User: The target is a putative multidrug export ATP-binding/permease protein, possibly just one domain of it.

Target sequence: MGLYPLSAGRYTIDSTNYYDLSAESISHHIAIVLQDSEMFNMTLRENITLLRSVSEELLLKAVKVAQLEDVVTKLPDGLETLIGEKGYHLSGGERQRVGIARAICKNPEIIIFDEATSSLDSRTEGKIQSALEKELSKKTLIFIAHRVSTLKNVDIIYVFKGGRIVESGTFKSLGADSQSYFSHLYKLQAEHGGVSSTKK

Starting minibinder: SKAVLGAVDIRLPKDKPEIILVIGNPRPIGVEYSADQAPNSSELTYENDLGDYLARISVKDNIIRIEPIDKAALEKEKQ

Predicted structure:
């Protein structure tokens, strides 16, 4: 059962034990960003806040970190633009960024990104990664991803193969080891991902 | 343990490699690494200090378990 906490802070533990935990309480500590985020027939603001009480400061931070500023600027009513079936239609990359902003607005201790930037270009993904590192450095951020090229500044990388950890290290240490499976994946992705640098 | 505030289990596919990243200050507990080699273990546990909470992250086989833990309650249980 997956649950996503909303809360960070201090409180007295003596009034809380294991069965005092609720789905809502657990969801306060962990947020998960999925590859595909469902948009609701509400404003962009409401799609980001999911109708929770969110300070304007936290909302604007979420918009900035998720690189949604350009989307807000281009929409006819900005954050108040209606989204969804009868409103403005967001692209897959824009939907992914809304999902990221949602997680930030929850203000959890732990955020899991499950292929959450897979529809973004590398420039935008890089900006989001940099902003996450700067603005959420006190949180635990876990990225589940296939693309290795964007992972330069993470504290630790675990490489799974066949359901097992086969390697761990930093981007630099794994990349510098020409015999590592990580280096092999990086080379393979460069060949098939097609760096358009050749005549292209 | 009454200090554990909940858990999320993430099941990774077994038929392709996945890459897991952690940002923060993980502190491995459990299975030890002794060199630059990847662990040949189906289990790893570490904790990240979040102030009033710990983020316990454990990996067993293809399952990542994430548990927020109340530090004050954990300390009380160790008395």

All structures and outcomes here are computed rather than measured, with each swap judged by a prediction model's score for the interface.

With the starting design as the baseline, what do the binder swaps L5→I, V22→S and Y46→D do together?

Expert: The mutant is far inferior by the score, and the model cannot place it reliably. In the baseline, L5 rests against target H29 and Y46 against target Y158, while V22, in the binder's second strand, lies against target I156 and Y158. Two swaps make nonpolar contact surfaces polar, a plausible cost, but none is tested alone.

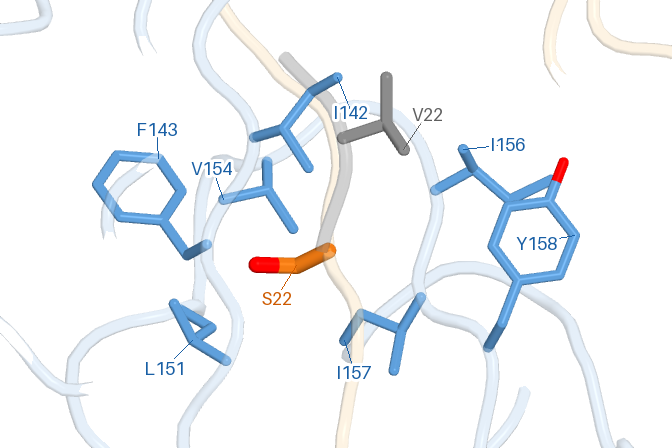
V22→S near target I142, I156 and Y158, with the old side chain gray, the new one orange and target residues blue. Here and below, any dashes link polar atoms that lie close in one sampled model; some don't hold up in repeat predictions, and the text doesn't count them.

User: What about T45→I in the third strand, with I63→V and P68→I in the fifth?

Expert: This mutant is superior by the score and becomes the baseline. T45 has no consistent partner, whereas I45 lies against target Y158 and hydrogen-bonds to it through the backbone. I68 keeps proline's contacts with target H29 and I30 and adds E109 and I110. Position 63 makes no lasting contact either way. The binder repositions, giving up some contacts elsewhere. Extra nonpolar coverage may explain the gain, though the swaps share the credit.

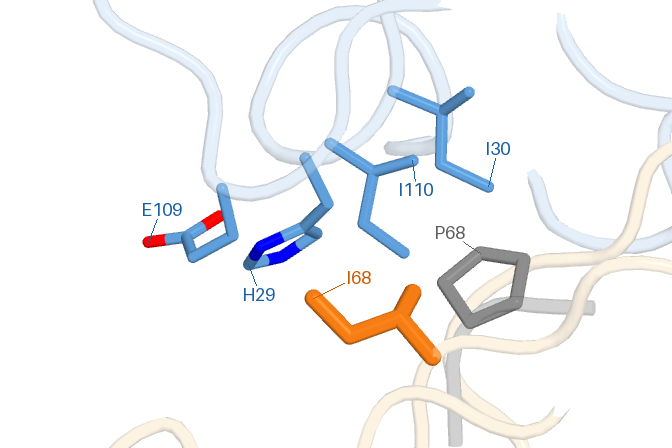
P68→I with target H29, I30, E109 and I110.

User: How do I19→K in the second strand, I57→V in the fourth and N62→G in a loop fare?

Expert: They leave the score about level, so the baseline stays. I19's contact with target H146, I57's with target I142 and N62's with target G163 all fade to glancing ones, and the backbone hydrogen bond to G163 goes. These contacts appear to have some slack.

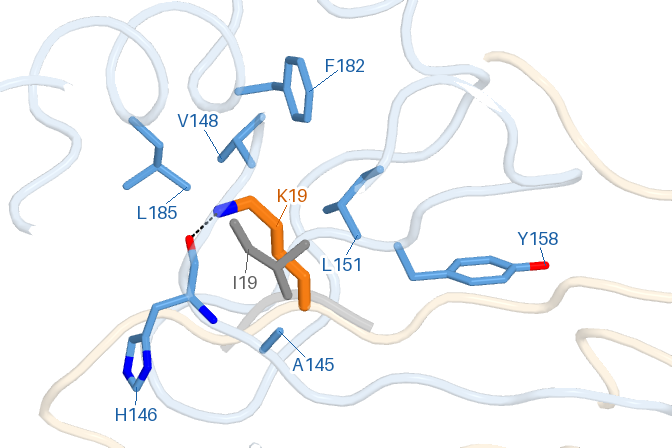
I19→K with target A145, H146, V148 and Y158.

User: And G6→A in the first strand, plus I23→K in the second?

Expert: By the score the pair is superior, and both swaps carry forward. G6 only grazes the target, while alanine's methyl group settles against target I30. I23 is also loosely engaged, but K23 forms a salt bridge with target E133 and hydrogen-bonds to the backbones of target L141 and N153. A long, positive side chain plausibly suits this polar spot, although either swap could supply the gain.

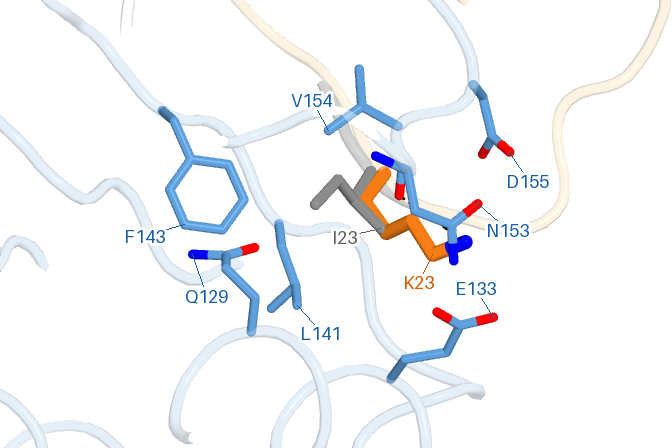
I23→K with target E133, L141 and N153.

User: What happens with I20→S alone, in the second strand?

Expert: The result is far inferior by the score, with no dependable binding arrangement predicted. I20 sits against target I144 and F160 while its backbone pairs with target Y158. Serine can offer the same backbone bond, so the likely problem is a small polar group replacing a hydrophobic anchor.

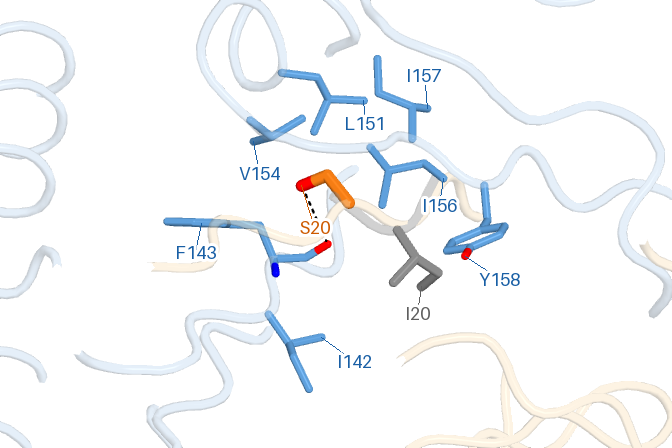
I20→S with target I142, F143 and Y158.

User: What does Y46→L do in the third strand?

Expert: It makes the design far inferior by the score. Y46 leans on target I156 in the baseline, whereas leucine just brushes target Y158. The binder shifts, picking up some contacts, but its first strand loses those with target I30, I112 and I144. Hydrophobicity alone seems insufficient here.

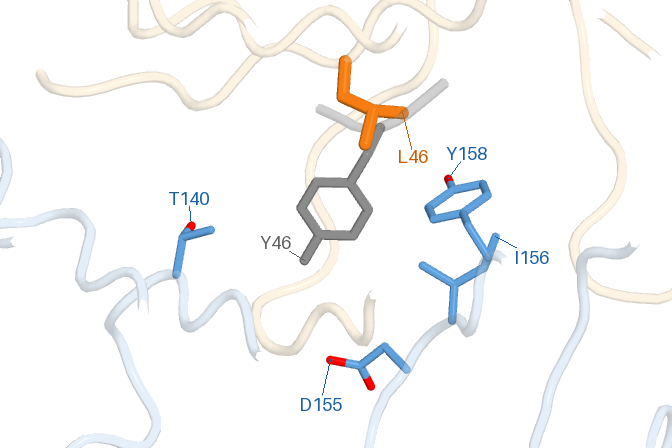
Y46→L with target T140, I156 and Y158.

User: And Y46→F at the same position?

Expert: Phenylalanine is inferior by the score, though less severely than leucine. Its ring meets target T140 instead of I156, and among other changes binder K23 loses its close contact with target E133. Together these mutants suggest that both the ring and the hydroxyl help seat the binder, although the baseline shows no hydrogen bond from that hydroxyl.

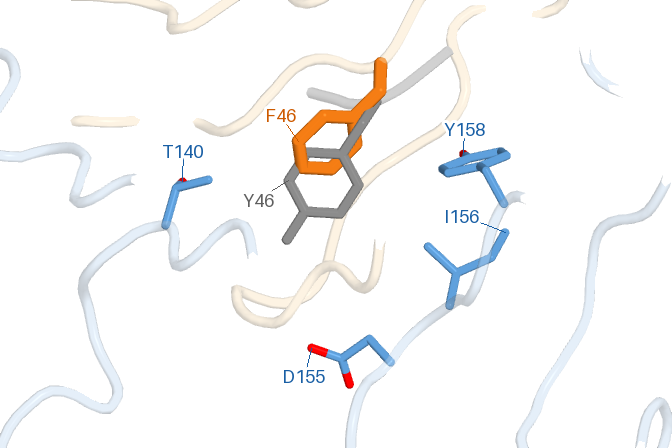
Y46→F with target T140, D155 and I156.

User: How about L21→I, in the second strand?

Expert: The score is essentially unchanged, and leucine stays. Both residues pair with the backbone of target F143 and nestle among target F143, L151, V154 and I157, so this hydrophobic pocket seems to accept either shape. Binder Y46 also gains a hydrogen bond to target D155, without evident benefit.

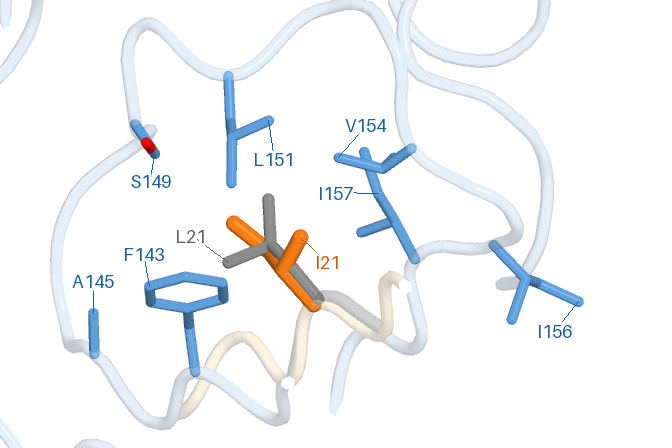
L21→I with target F143, L151, V154 and I157.

User: What about L50→I, in a loop?

Expert: It ties with the baseline by the score and is not kept. Either side chain rests against target E109, and a loop contact like this probably depends little on where the chain branches.

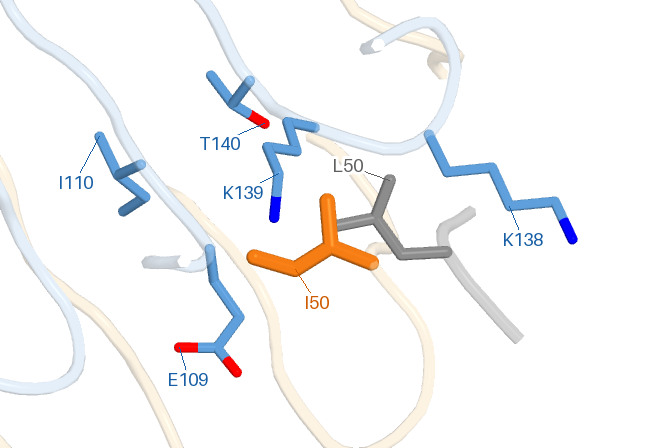
L50→I with target E109, K139 and T140.

User: What comes of K23→F together with N48→R in the third strand?

Expert: This mutant is inferior by the score. F23 keeps the backbone bond to target L141 and touches target E133, L141 and V154, but forfeits the salt bridge and the bond to target N153. R48 retains asparagine's hydrogen bond to target T140 and adds one to the backbone of target K139. Losing lysine's polar contacts may be the cost, but so may placing arginine beside a target lysine.

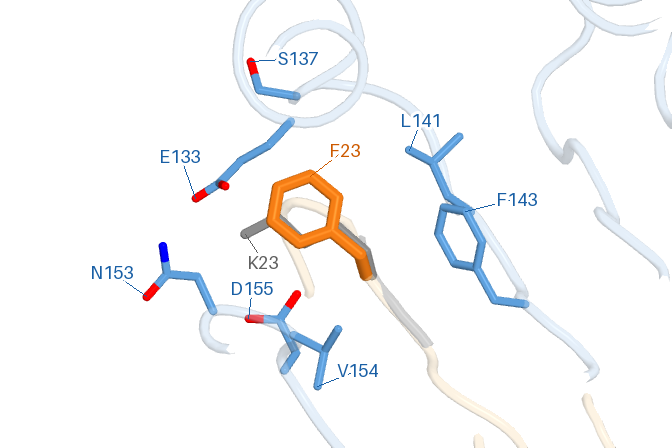
K23→F with target E133, L141, N153 and V154.

User: And A7→S with D9→S, both in the first strand?

Expert: Neither superior nor inferior by the score, so the baseline holds. Position 7 only skims the target with either residue. D9's salt bridge to target R10 gives way to a backbone hydrogen bond between S9 and target D20. Either the exchange is even or neither contact matters much.

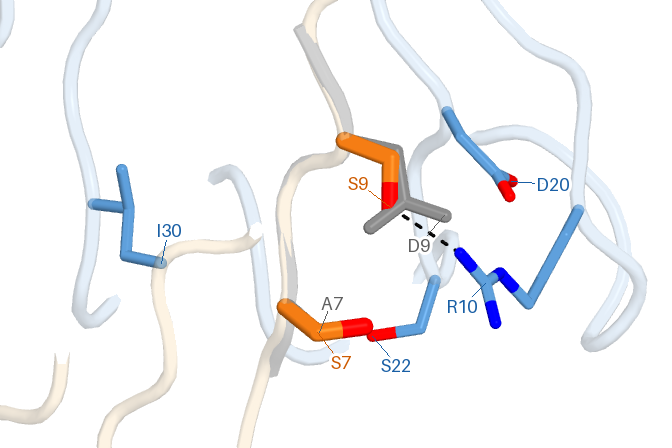
A7→S and D9→S with target R10, D20, S22 and I30.

User: What about R11→S in the first strand and D61→G in a loop?

Expert: The score hardly moves, and neither swap is adopted. R11 grazes target T16, while S11 pairs with the backbone of target R10. Position 61 stays in light contact around target G163. Neither charged side chain appears essential. Binder K23 also loses its close contact with target E133 here, so that contact may be dispensable.

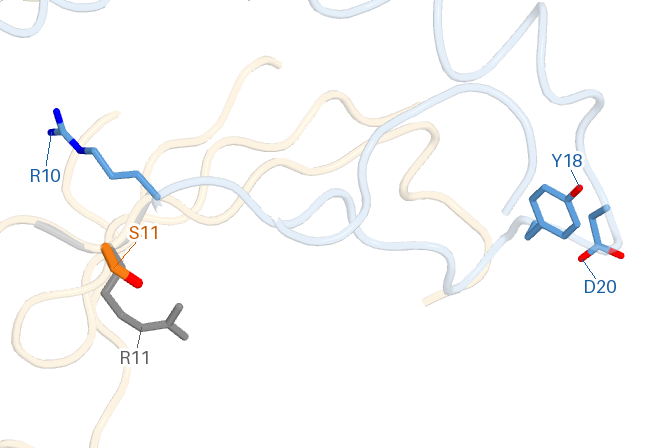
R11→S with target R10, Y18 and D20.

User: What does N25→K do, in the loop after the second strand?

Expert: It is superior by the score and joins the baseline. N25 lightly touches target S137 and D155, and K25 only D155. Elsewhere, binder V22 gains contact with target I142, and binder Y46 with target T140. Lysine's own contacts don't explain the gain, though attraction to the acidic D155 or a subtle reseating could contribute.

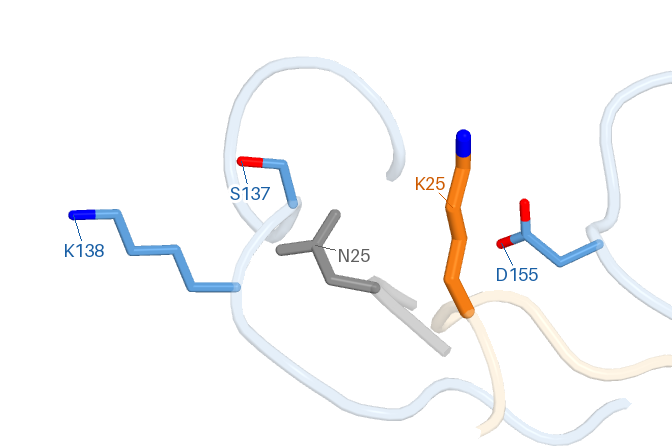
N25→K with target S137, K138 and D155.

User: How do K23→L, K25→I and the loop swap S42→E fare together?

Expert: By the score they are far inferior. In this baseline, K23's only steady contact is its backbone bond to target L141. L23 keeps that and adds contacts with target E133, L141 and V154. I25 remains loosely engaged, position 42 has no regular partner with either residue, and binder Y46 loses target T140. The contacts explain little, but removing two positive charges near target E133 and D155 while adding a negative one elsewhere may be unfavorable.

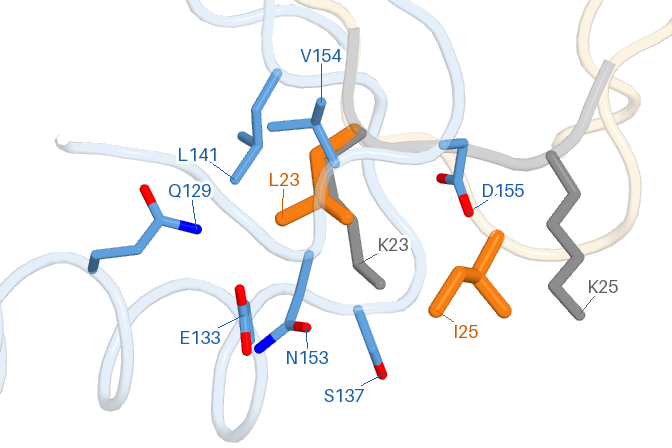
K23→L and K25→I with target E133, S137, L141 and D155.

User: What about L5→A in the first strand, L12→Y in the following loop and A55→I in the fourth strand?

Expert: That combination comes out far inferior by the score. A5 loses leucine's contact with target H29. Y12 leaves target F160 for I144 and D114, hydrogen-bonding to the latter. I55 keeps alanine's contact with target I110 but not with T140. The binder moves, and its A6 and V8 come away from target I30. The size changes may spoil the fit, though no single swap can be blamed.

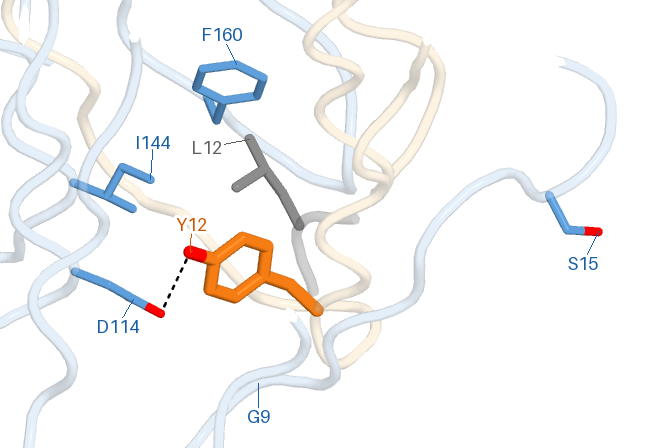
L12→Y with target D114, I144 and F160.

User: And I20→V, N48→D and, in the fifth strand, I66→T?

Expert: The mutant is inferior by the score, although all three positions keep their partners. V20 still meets target Y158 and F160, D48 hydrogen-bonds to target T140, and T66 sits against target I110, I112 and I142. Binder V22 and Y46, however, lose target I142 and T140 respectively. Smaller side chains, one bringing a hydroxyl among isoleucines, may fill the hydrophobic surface less well, but the new charge at 48 could also contribute.

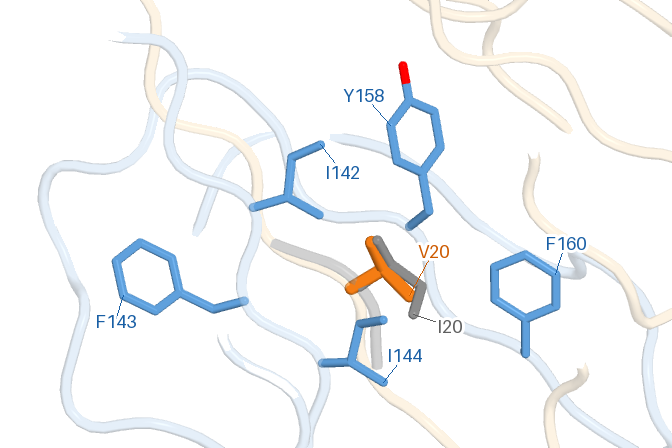
I20→V with target I142, I144, Y158 and F160.

User: What happens with A7→P, I19→E and Y46→A?

Expert: The score rates this mutant far inferior. P7 loses alanine's faint contact with target I30, and binder L5, A6 and V8 lose contacts with target H29 or I30, perhaps because proline disrupts the strand. E19 keeps isoleucine's contacts with target A145 and V148 and adds F182. A46 gives up tyrosine's hold on target T140 and I156. That loss fits the other Y46 mutants, though its share here is unknown.

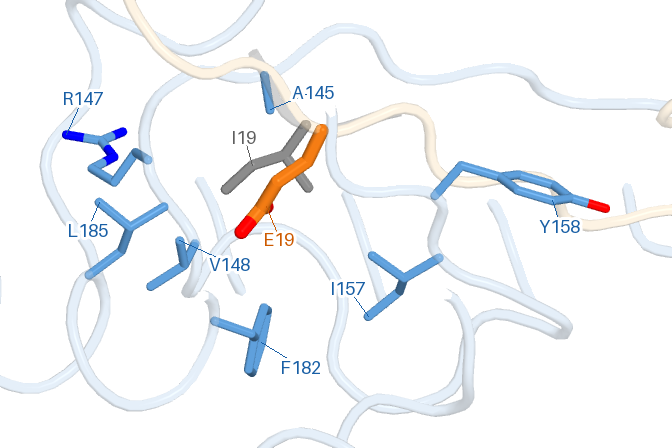
I19→E with target A145, V148 and F182.

User: Which design is best overall, and what does this target want from a binder?

Expert: The best carries G6→A, I23→K, N25→K, T45→I, I63→V and P68→I. It is far superior to the start by the score, and its interface is confidently predicted.

Its sequence: SKAVLAAVDIRLPKDKPEIILVKGKPRPIGVEYSADQAPNSSELIYENDLGDYLARISVKDNVIRIEIIDKAALEKEKQ

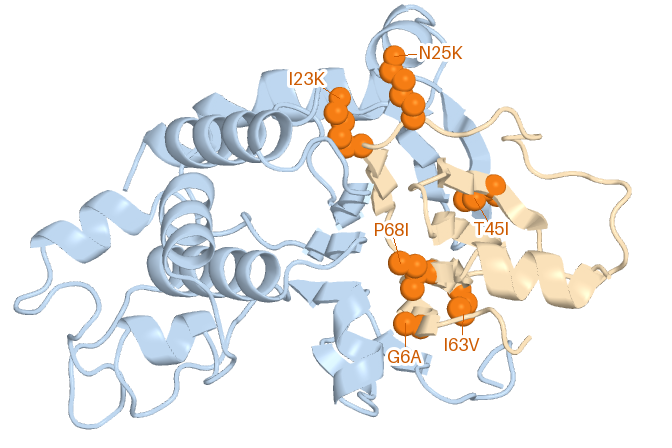
The final complex, with the target pale blue, the binder pale orange and side chains that differ from the start as orange spheres.

The predictions favor a binder whose second strand, residues 18 to 23, forms backbone hydrogen bonds with two target strands, around L141 to A145 and D155 to F160. Hydrophobic side chains support this pairing: isoleucine at 20 against target F160, leucine or isoleucine at 21 in the pocket by target F143, and valine at 22 against target I142, I156 and Y158. Tyrosine is preferred at 46, beside target T140 and I156.

Lysine is favored at 25, near target D155, and probably at 23, although its salt bridge is not consistently predicted. Evidence from combined swaps also supports alanine at 6, isoleucine at 45 and 68, and keeping isoleucine at 66, covering target I30, Y158 and the patch around I110. Positions 9, 11, 50 and 61 tolerate the swaps tried.

The predictions argue most clearly against serine at 20 and against replacing Y46. More tentatively, they disfavor polar residues at 22 and 66, hydrophobic replacements for the lysines at 23 and 25, and changes that pull the first strand away from target H29 and I30.